The target is a DUF4160 domain-containing protein from Bacteroidales: MGQIAFLRMFMLVSVPTDVNDNRRHLHVFRKGGRHLHSAAKIWIEKNGEPCVEIAESTLSAKENNLLVEAIRRHWNFINDQITKTFNGEKTMVKNIEK

The starting antibody Fv, with heavy (HC) and light (LC) chains each numbered sequentially: VH: QVQLQESGPGLVKPSETLSLTCTVSGFSLTDYGLHWVRQAPGKGLEWLGVITAYGITRYNTPFTSRLTISVDTSKNQFSLKLSSVTAADTAVYYCARLAGPDDAHWGQGTLVTVSS VL: EIVLTQSPDFQSVTPKEKVTITCRASQSVGGYLHWYQQKPDQSPKLLIKHANQLQSGIPSRFSGSGSGTDFTLTINSLEAEDAATYYCQQNSTSSITFGQGTKLEIK

Modelled complex:
Amino acid sequence: MGQIAFLRMFMLVSVPTDVNDNRRHLHVFRKGGRHLHSAAKIWIEKNGEPCVEIAESTLSAKENNLLVEAIRRHWNFINDQITKTFNGEKTMVKNIEK
Amino acid sequence: QVQLQESGPGLVKPSETLSLTCTVSGFSLTDYGLHWVRQAPGKGLEWLGVITAYGITRYNTPFTSRLTISVDTSKNQFSLKLSSVTAADTAVYYCARLAGPDDAHWGQGTLVTVSS
Amino acid sequence: EIVLTQSPDFQSVTPKEKVTITCRASQSVGGYLHWYQQKPDQSPKLLIKHANQLQSGIPSRFSGSGSGTDFTLTINSLEAEDAATYYCQQNSTSSITFGQGTKLEIK
Repeated sequence: MGQIAFLRMFMLVSVPTDVNDNRRHLHVFRKGGRHLHSAAKIWIEKNGEPCVEIAESTLSAKENNLLVEAIRRHWNFINDQITKTFNGEKTMVKNIEK
Repeated sequence: QVQLQESGPGLVKPSETLSLTCTVSGFSLTDYGLHWVRQAPGKGLEWLGVITAYGITRYNTPFTSRLTISVDTSKNQFSLKLSSVTAADTAVYYCARLAGPDDAHWGQGTLVTVSS
Repeated sequence: EIVLTQSPDFQSVTPKEKVTITCRASQSVGGYLHWYQQKPDQSPKLLIKHANQLQSGIPSRFSGSGSGTDFTLTINSLEAEDAATYYCQQNSTSSITFGQGTKLEIK
């Protein structure tokens, strides 16, 4: 798993072993949780263009909006880190609150 | 200067295990994974798999039962083992860092022939 | 698995002419498509990454374009040294694939 970013209580992770997911995305986990499942899945592109949208989420509307805005603000960094996870390279974890 | 060099026997008998080593320099093994790619004579490039900077392996589906990729960080060496080889496994084998945010780097390749 | 299909498989061309090679993906790869050149008995050499980023030391007669499923490598005013096989490669997913290759020969 490739940890890429964190935002407050959330950790954003790229999972390169997702079967049949050909659209780039992030999984969101709560920090310190022992969850088997992510709290949200967020697409970061559509047809090769930047497009941040919720795929699945158990989070509040406010939390979802916060995540989407932060991902949009840091889109190039996030997209580069996803490419690194696919190439097997070490990722860098960045606080994306600002 | 990034350098990668494949080594190993050029001839392997059918049903045996093909074993190759890639010796690397000029980059940290904790920052980059290493890919193996092969090319049968007169054919295209075929991705075999990767060992990641975190030591996790991913294999191309046709090879999952026969392929092992590993690393020895003390020797700056990556290894490939392909079991139960046939003539179809005759190819030039490359180790490489593939294109991404950073540039690609390829070894010079080593031909392995599977023949009695 | 994302299949990359190149066209043509083979082309014989005259120096100074423009050459266009295409790569079509079976599903969108966004901009995560790269082009390699391979001369006989040599390792592949990265020409273009991320569809259109020309690599340092590669002549400006090479260019790339496209996104999604349809990509093009262009060689403006072909030189004799450009005789080689060209491959596209994607890393849009963790299952990395290459196109089948396009061989260029000089008349």

Every structure here, like every gain, loss or neutral result, is computed rather than measured.

Q: HC Gly33 makes a backbone hydrogen bond with target Gly88, and HC Gly100 grazes target Thr83 and Asn87. What do HC G33V and G100K do?

A: The predicted effect is strongly negative, and no reliable complex emerges. Added side chains may crowd the close approach to the target, though either substitution could be responsible. The starting design remains the parent, the one on which substitutions are made.

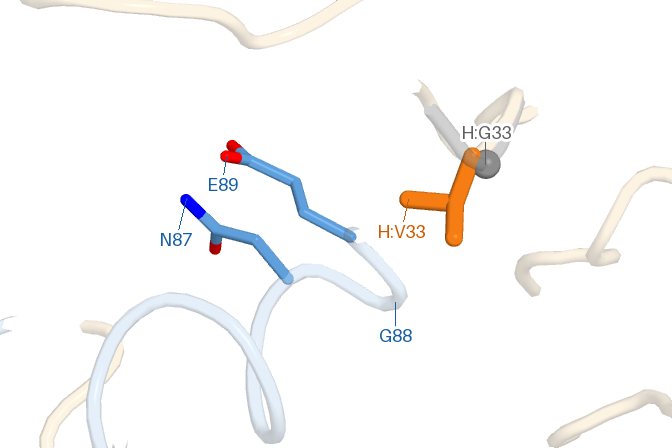
HC G33V overlaid on the parent's pose near target Asn87, Gly88 and Glu89, with the old residue gray, the new orange and the target blue. In every panel, a dashed line is a polar contact in that particular model; the description keeps to bonds found in a majority of the models.

Q: HC Arg58 hydrogen-bonds to the backbone of target Thr85 and Phe86, while LC Asn91 bonds to target Arg24 and Asn87. How does HC R58K with LC N91S fare?

A: This design is less likely to bind, by the model, and its placement is uncertain. The shorter side chains may not reach the same partners.

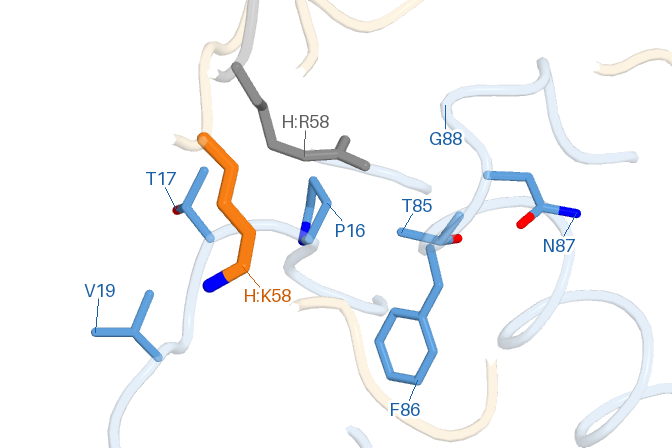
HC R58K near target Pro16, Thr85 and Phe86.

Q: HC Asp31 pairs backbones with target Lys90, LC Tyr32 contacts target Arg24 and Asn79, and LC Ser92 brushes target Arg24 and Phe86. What follows from HC D31W with LC Y32F and S92E?

A: The predicted effect is strongly negative. Without a dependable structure, the added bulk, lost hydroxyl and new charge cannot be weighed separately.

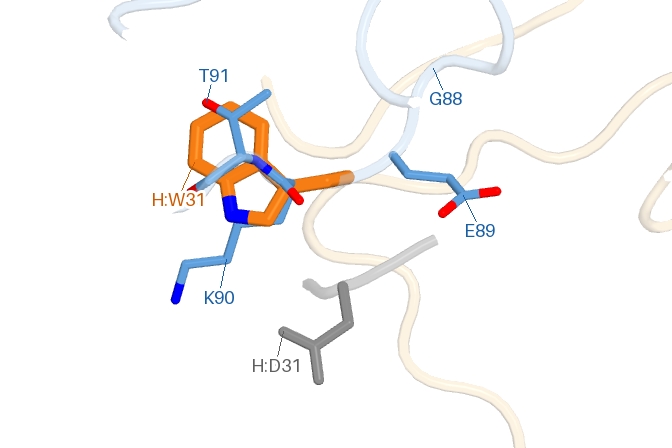
HC D31W overlaid on the parent's pose near target Glu89 and Lys90.

Q: HC Tyr54 rests against target Lys90 and hydrogen-bonds to target Thr91. What if HC Y54G accompanies HC D31S, at the backbone contact with that lysine?

A: The predicted effect is neutral, so the parent stays. HC Ser31 keeps the backbone bond, which needs no particular side chain. HC Gly54 makes no lasting contact, and HC Arg58 loses its bond to target Thr85. The contacts do not explain this tolerance.

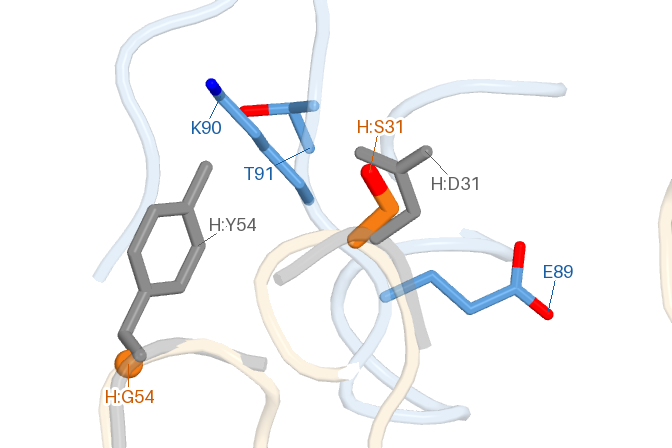
HC Y54G and D31S near target Lys90 and Thr91.

Q: HC R58S replaces the partner of target Thr85 and Phe86, and LC Y32V replaces the ring against target Arg24 and Asn79. What results?

A: By the model, binding is about as likely as before, and neither substitution is kept. Both positions largely disengage, but new hydrogen bonds may compensate: HC His35 to target Asn87, and LC Ser67 to target Glu49.

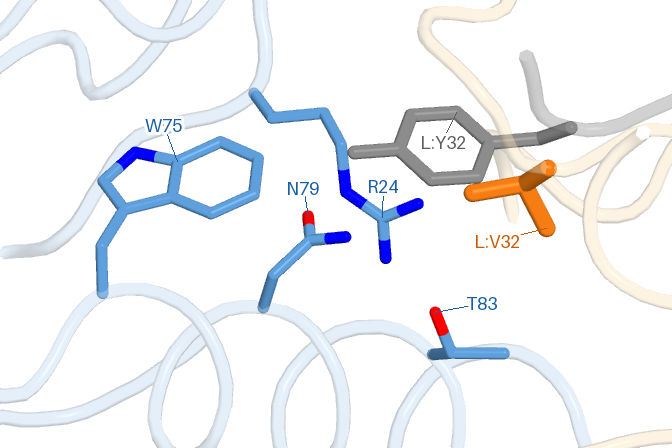
LC Y32V near target Arg24, Asn79 and Thr83.

Q: HC His35 lies against target Asn87 and bonds to its backbone, while HC Gly100 only grazes it and target Thr83. What about HC H35Q with G100S?

A: The predicted effect is positive, making this design the parent. HC Gln35 has little contact, but HC Ser100 meets target Asn87 and hydrogen-bonds to target Glu89. That small hydroxyl plausibly helps, although it is not tested alone.

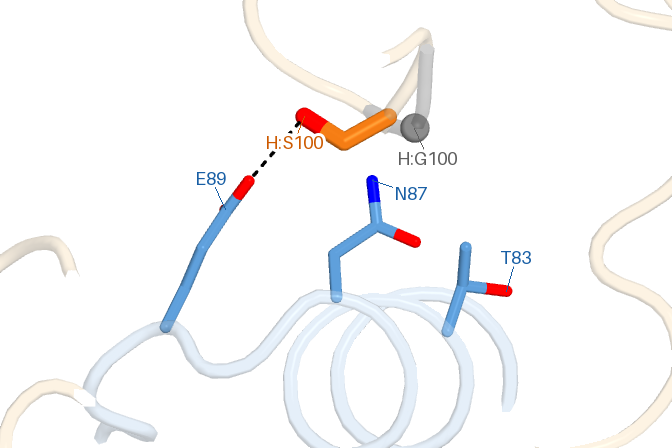
HC G100S near target Thr83, Asn87 and Glu89.

Q: The HC Ala99 backbone bonds to target Asn87. HC Asp102 forms a salt bridge with target Lys84 but also sits near target Glu89. How do HC A99V and D102S fare?

A: The design is more likely to bind, by the model, and becomes the parent. Both new residues make only light contact, while HC Gln35 gains a bond to target Asn87 and LC Asn91 loses its own. Relieving repulsion from target Glu89 may outweigh losing the salt bridge.

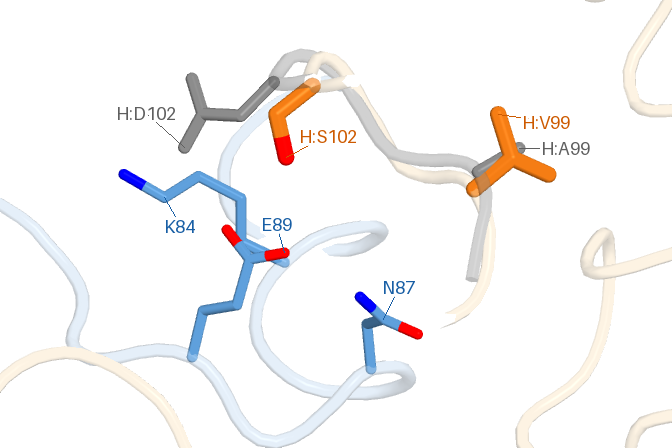
HC D102S and A99V near target Lys84, Asn87 and Glu89.

Q: HC Asp31 bonds to target Lys90, HC Gln35 bonds to target Asn87, and HC Thr52 sits against target Gly88. What do HC D31N, Q35H and T52D do?

A: The prediction is essentially unchanged, and the parent stays. HC Asn31 and Asp52 preserve the old contacts, and HC His35 engages target Asn87 more fully. Lost contacts with target Thr17 and Asp80 may offset that.

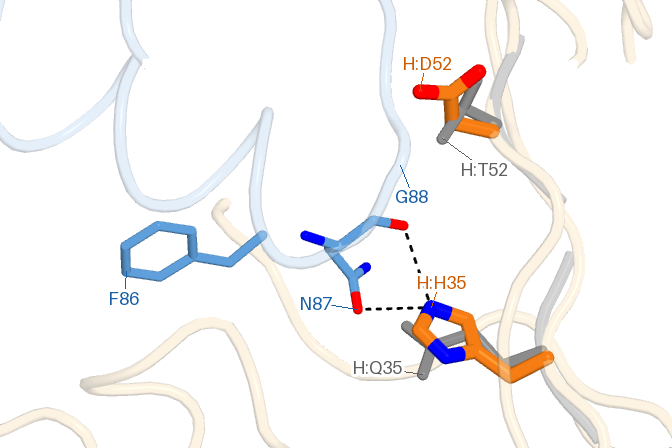
HC Q35H and T52D near target Asn87 and Gly88.

Q: What if only HC D31N and Q35H are made, at those same contacts with target Lys90 and Asn87?

A: Here the predicted effect is negative. HC Asn31 keeps its bond, but HC His35 bonds only to the backbone of target Asn87, and LC contacts with target Thr17 are lost. Since the previous design differs only by HC T52D, aspartate appears helpful in this setting, perhaps by helping the histidine align.

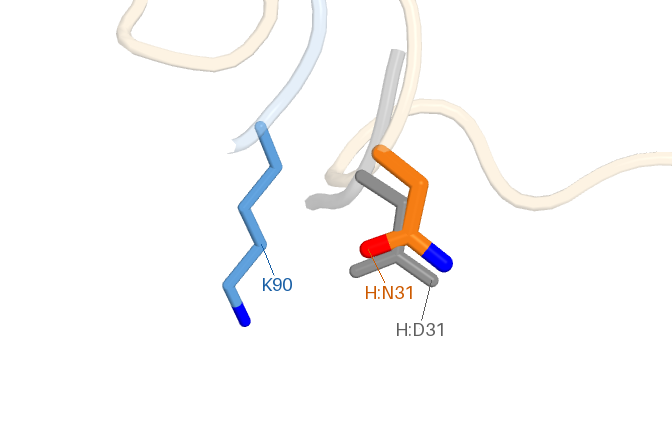
HC D31N near target Lys90.

Q: HC Gly33 bonds to target Gly88, HC Pro101 lies on target Asp80, Thr83 and Lys84, and LC Ser28 contacts target Asn47. What comes of HC G33H and P101N with LC S28H?

A: Binding is far less likely, by the model, with no trustworthy pose. Crowding at HC position 33 would also fit the valine result, but the other substitutions may contribute.

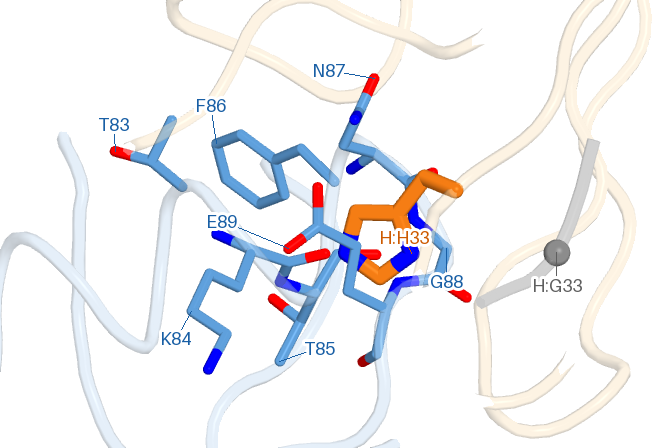
HC G33H overlaid on the parent's pose near target Asn87, Gly88 and Glu89.

Q: HC Thr52 touches target Gly88, and HC Val99 skims target Asn87. How do HC T52Y and V99Y fare?

A: The predicted effect is strongly negative, and the antibody cannot be placed reliably. Aromatic rings may be too large to fit beside this stretch of the target.

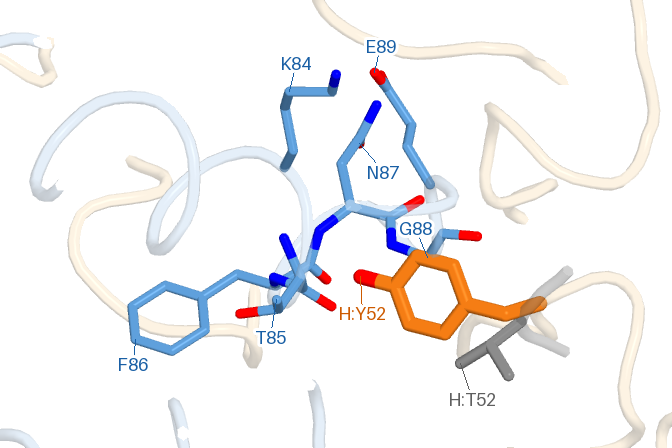
HC T52Y overlaid on the parent's pose near target Asn87 and Gly88.

Q: HC Gln35 bonds to target Asn87. HC Arg58 and LC Ser94 both lean on target Pro16 and Phe86, bonding to target Phe86 and Thr17 respectively. What about HC Q35L and R58I with LC S94I?

A: This design is much less likely to bind, by the model, and yields no convincing complex. These hydrophobic side chains cannot hydrogen-bond, which probably leaves polar target groups unpaired.

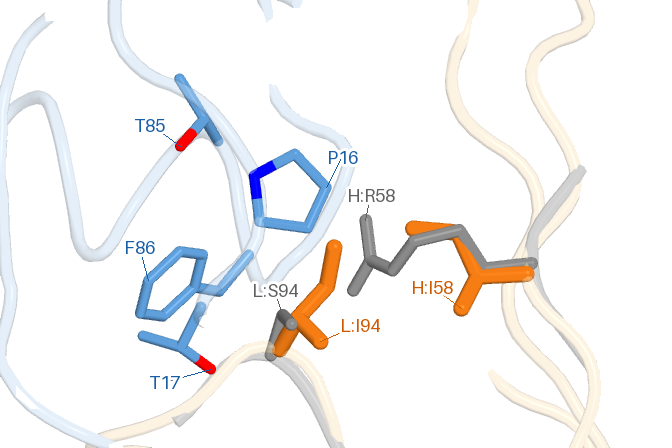
LC S94I and HC R58I overlaid on the parent's pose near target Pro16, Thr17 and Phe86.

Q: HC Gln35 bonds to target Asn87, HC Val99 skims it, and HC Thr52 touches target Gly88. What do HC Q35H, T52D and V99A do?

A: The predicted effect is positive, and all are carried into a new parent. HC His35 bonds to both backbone and side chain of target Asn87, while HC Asp52 and Ala99 keep their predecessors' contacts. HC Tyr54 and Arg58 gain bonds to target Thr91 and Thr85 respectively, although HC Ser100 loses its bond to target Glu89. The smaller alanine may let the loops settle, but the similar neutral design also carries HC D31N, so alanine's role is not isolated.

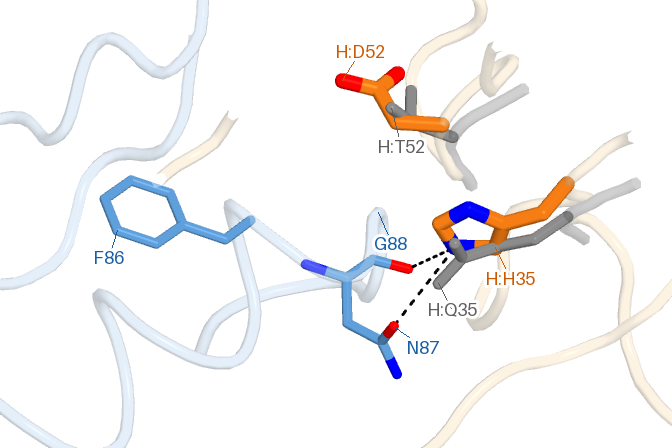
HC Q35H and T52D near target Phe86, Asn87 and Gly88.

Q: HC Arg58 spans target Pro16, Thr17, Thr85 and Phe86. LC Asn91 bonds to target Arg24, and LC Ser94 contacts target Pro16 and Phe86. What follows from HC R58S with LC N91Y and S94N?

A: A large negative effect is predicted. The new LC residues keep those contacts, but HC Ser58 disengages, LC Ser28 leaves target Asn47, and LC Ser92 loses its bond to target Arg24. Because an earlier design tolerates HC R58S, the bulkier LC residues may share the blame.

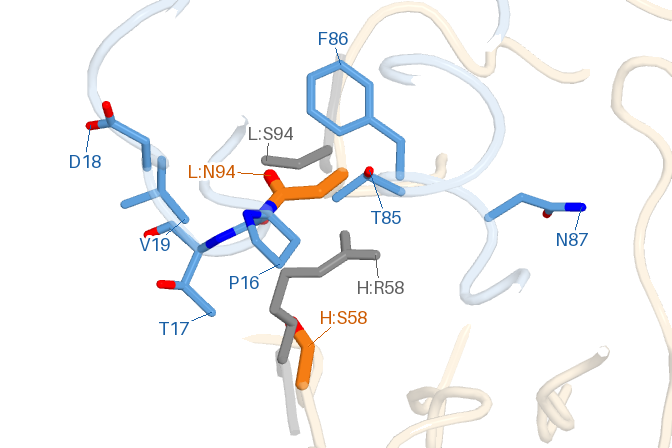
LC S94N and HC R58S near target Pro16, Thr17 and Phe86.

Q: HC Tyr54 holds target Lys90 and Thr91, while HC Arg58 bonds to target Thr85 and Phe86. How do HC Y54T and R58V fare?

A: By the model, binding becomes far less likely. HC Thr54 makes no stable contact, HC Val58 touches only target Pro16 and Thr17, and HC Ala53 loses target Gly88 and Lys90. Shortening both side chains together may loosen their whole loop.

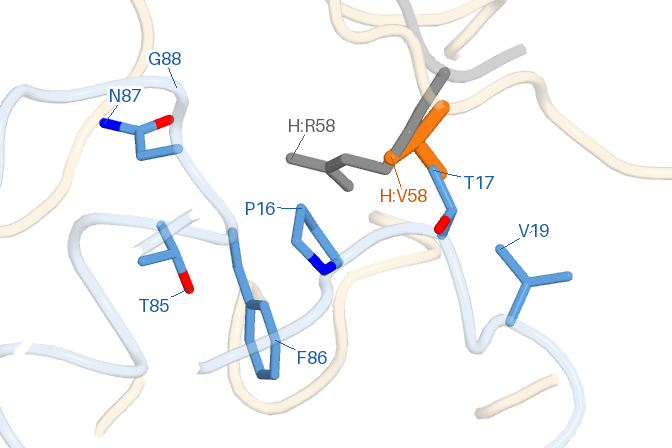
HC R58V near target Pro16, Thr17 and Phe86.

Q: HC Tyr54 bonds to target Thr91, the HC Ser100 backbone to target Asn87, and LC Tyr32 to target Asn79. What about HC Y54G and S100G with LC Y32F?

A: The predicted effect is strongly negative. Those bonds disappear, along with one from HC His35 to target Asn87, although LC Phe32 still packs in place. Earlier designs tolerate losing either tyrosine, so the cost may be cumulative or stem from losing the serine.

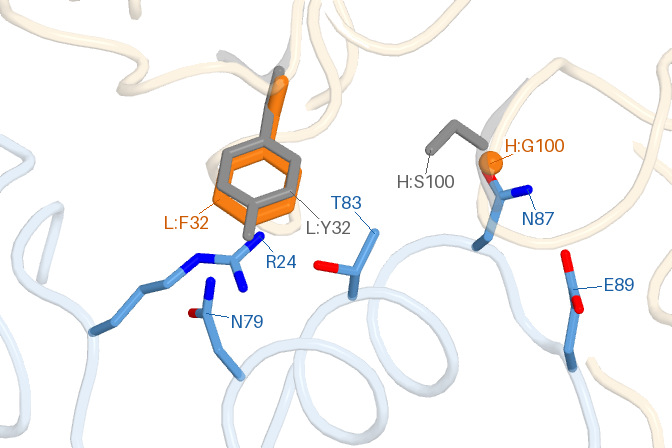
LC Y32F and HC S100G near target Arg24, Asn79 and Asn87.

Q: HC Gly33 pairs backbones with target Gly88, and HC Pro101 rests on target Thr83, Lys84 and Glu89. What do HC G33T and P101K do?

A: The design is far less likely to bind, by the model, and has no credible pose. Threonine may obstruct the backbone pairing, and the new lysine may be repelled by target Lys84.

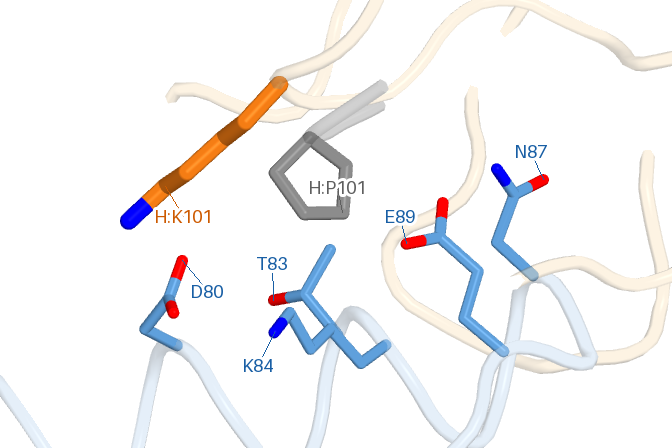
HC P101K overlaid on the parent's pose near target Thr83, Lys84 and Glu89.

Q: HC Asp52 touches target Gly88, HC Arg58 bonds to target Thr85 and Phe86, and LC Ser28 bonds to target Asn47. What comes of HC D52K and R58F with LC S28Q?

A: The predicted effect is sharply negative, with no reliable structure to explain it. Lysine, like tyrosine, may be too large for HC position 52.

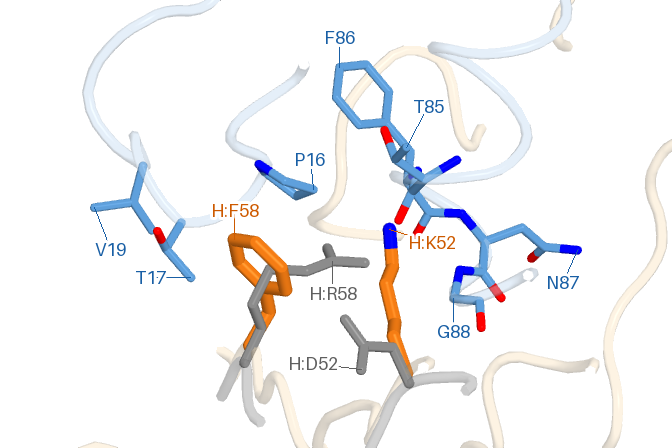
HC R58F and D52K overlaid on the parent's pose near target Thr85, Phe86 and Gly88.

The best design overall is the parent produced by HC Q35H, T52D and V99A. It differs from the start by HC T52D, G100S and D102S and is far more likely to bind, by the model, though its interface is predicted with only moderate confidence.

Its sequence: VH: QVQLQESGPGLVKPSETLSLTCTVSGFSLTDYGLHWVRQAPGKGLEWLGVIDAYGITRYNTPFTSRLTISVDTSKNQFSLKLSSVTAADTAVYYCARLASPSDAHWGQGTLVTVSS VL: EIVLTQSPDFQSVTPKEKVTITCRASQSVGGYLHWYQQKPDQSPKLLIKHANQLQSGIPSRFSGSGSGTDFTLTINSLEAEDAATYYCQQNSTSSITFGQGTKLEIK

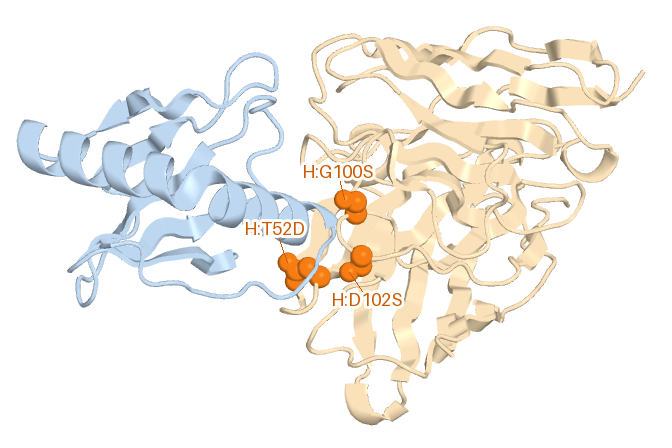
The final complex, with the target pale blue, the binder pale orange and side chains that differ from the start as orange spheres.

The predictions favor a close, hydrogen-bonded fit along target Asn87 to Thr91. The backbones of HC Asp31, Gly33 and Ala53 pair with this stretch, and HC His35 engages target Asn87, doing best alongside HC Asp52 and Ala99. Small, uncharged serines suit HC positions 100 and 102 near target Glu89, flanking HC Pro101 on the target helix.

Around this core, the favored design keeps tyrosines at HC 54 and LC 32 for packing and hydrogen bonding, and HC Arg58 and LC Ser94 against target Pro16 and Phe86. The tyrosines and arginine are dispensable in some combinations, but no design replacing them improves.

The predictions argue against replacing HC Gly33 or Pro101, putting large residues at HC 52, 99 or 100, leaving a negative charge beside target Glu89, or removing several polar contacts at once. Each warning rests on substitutions tested in combination.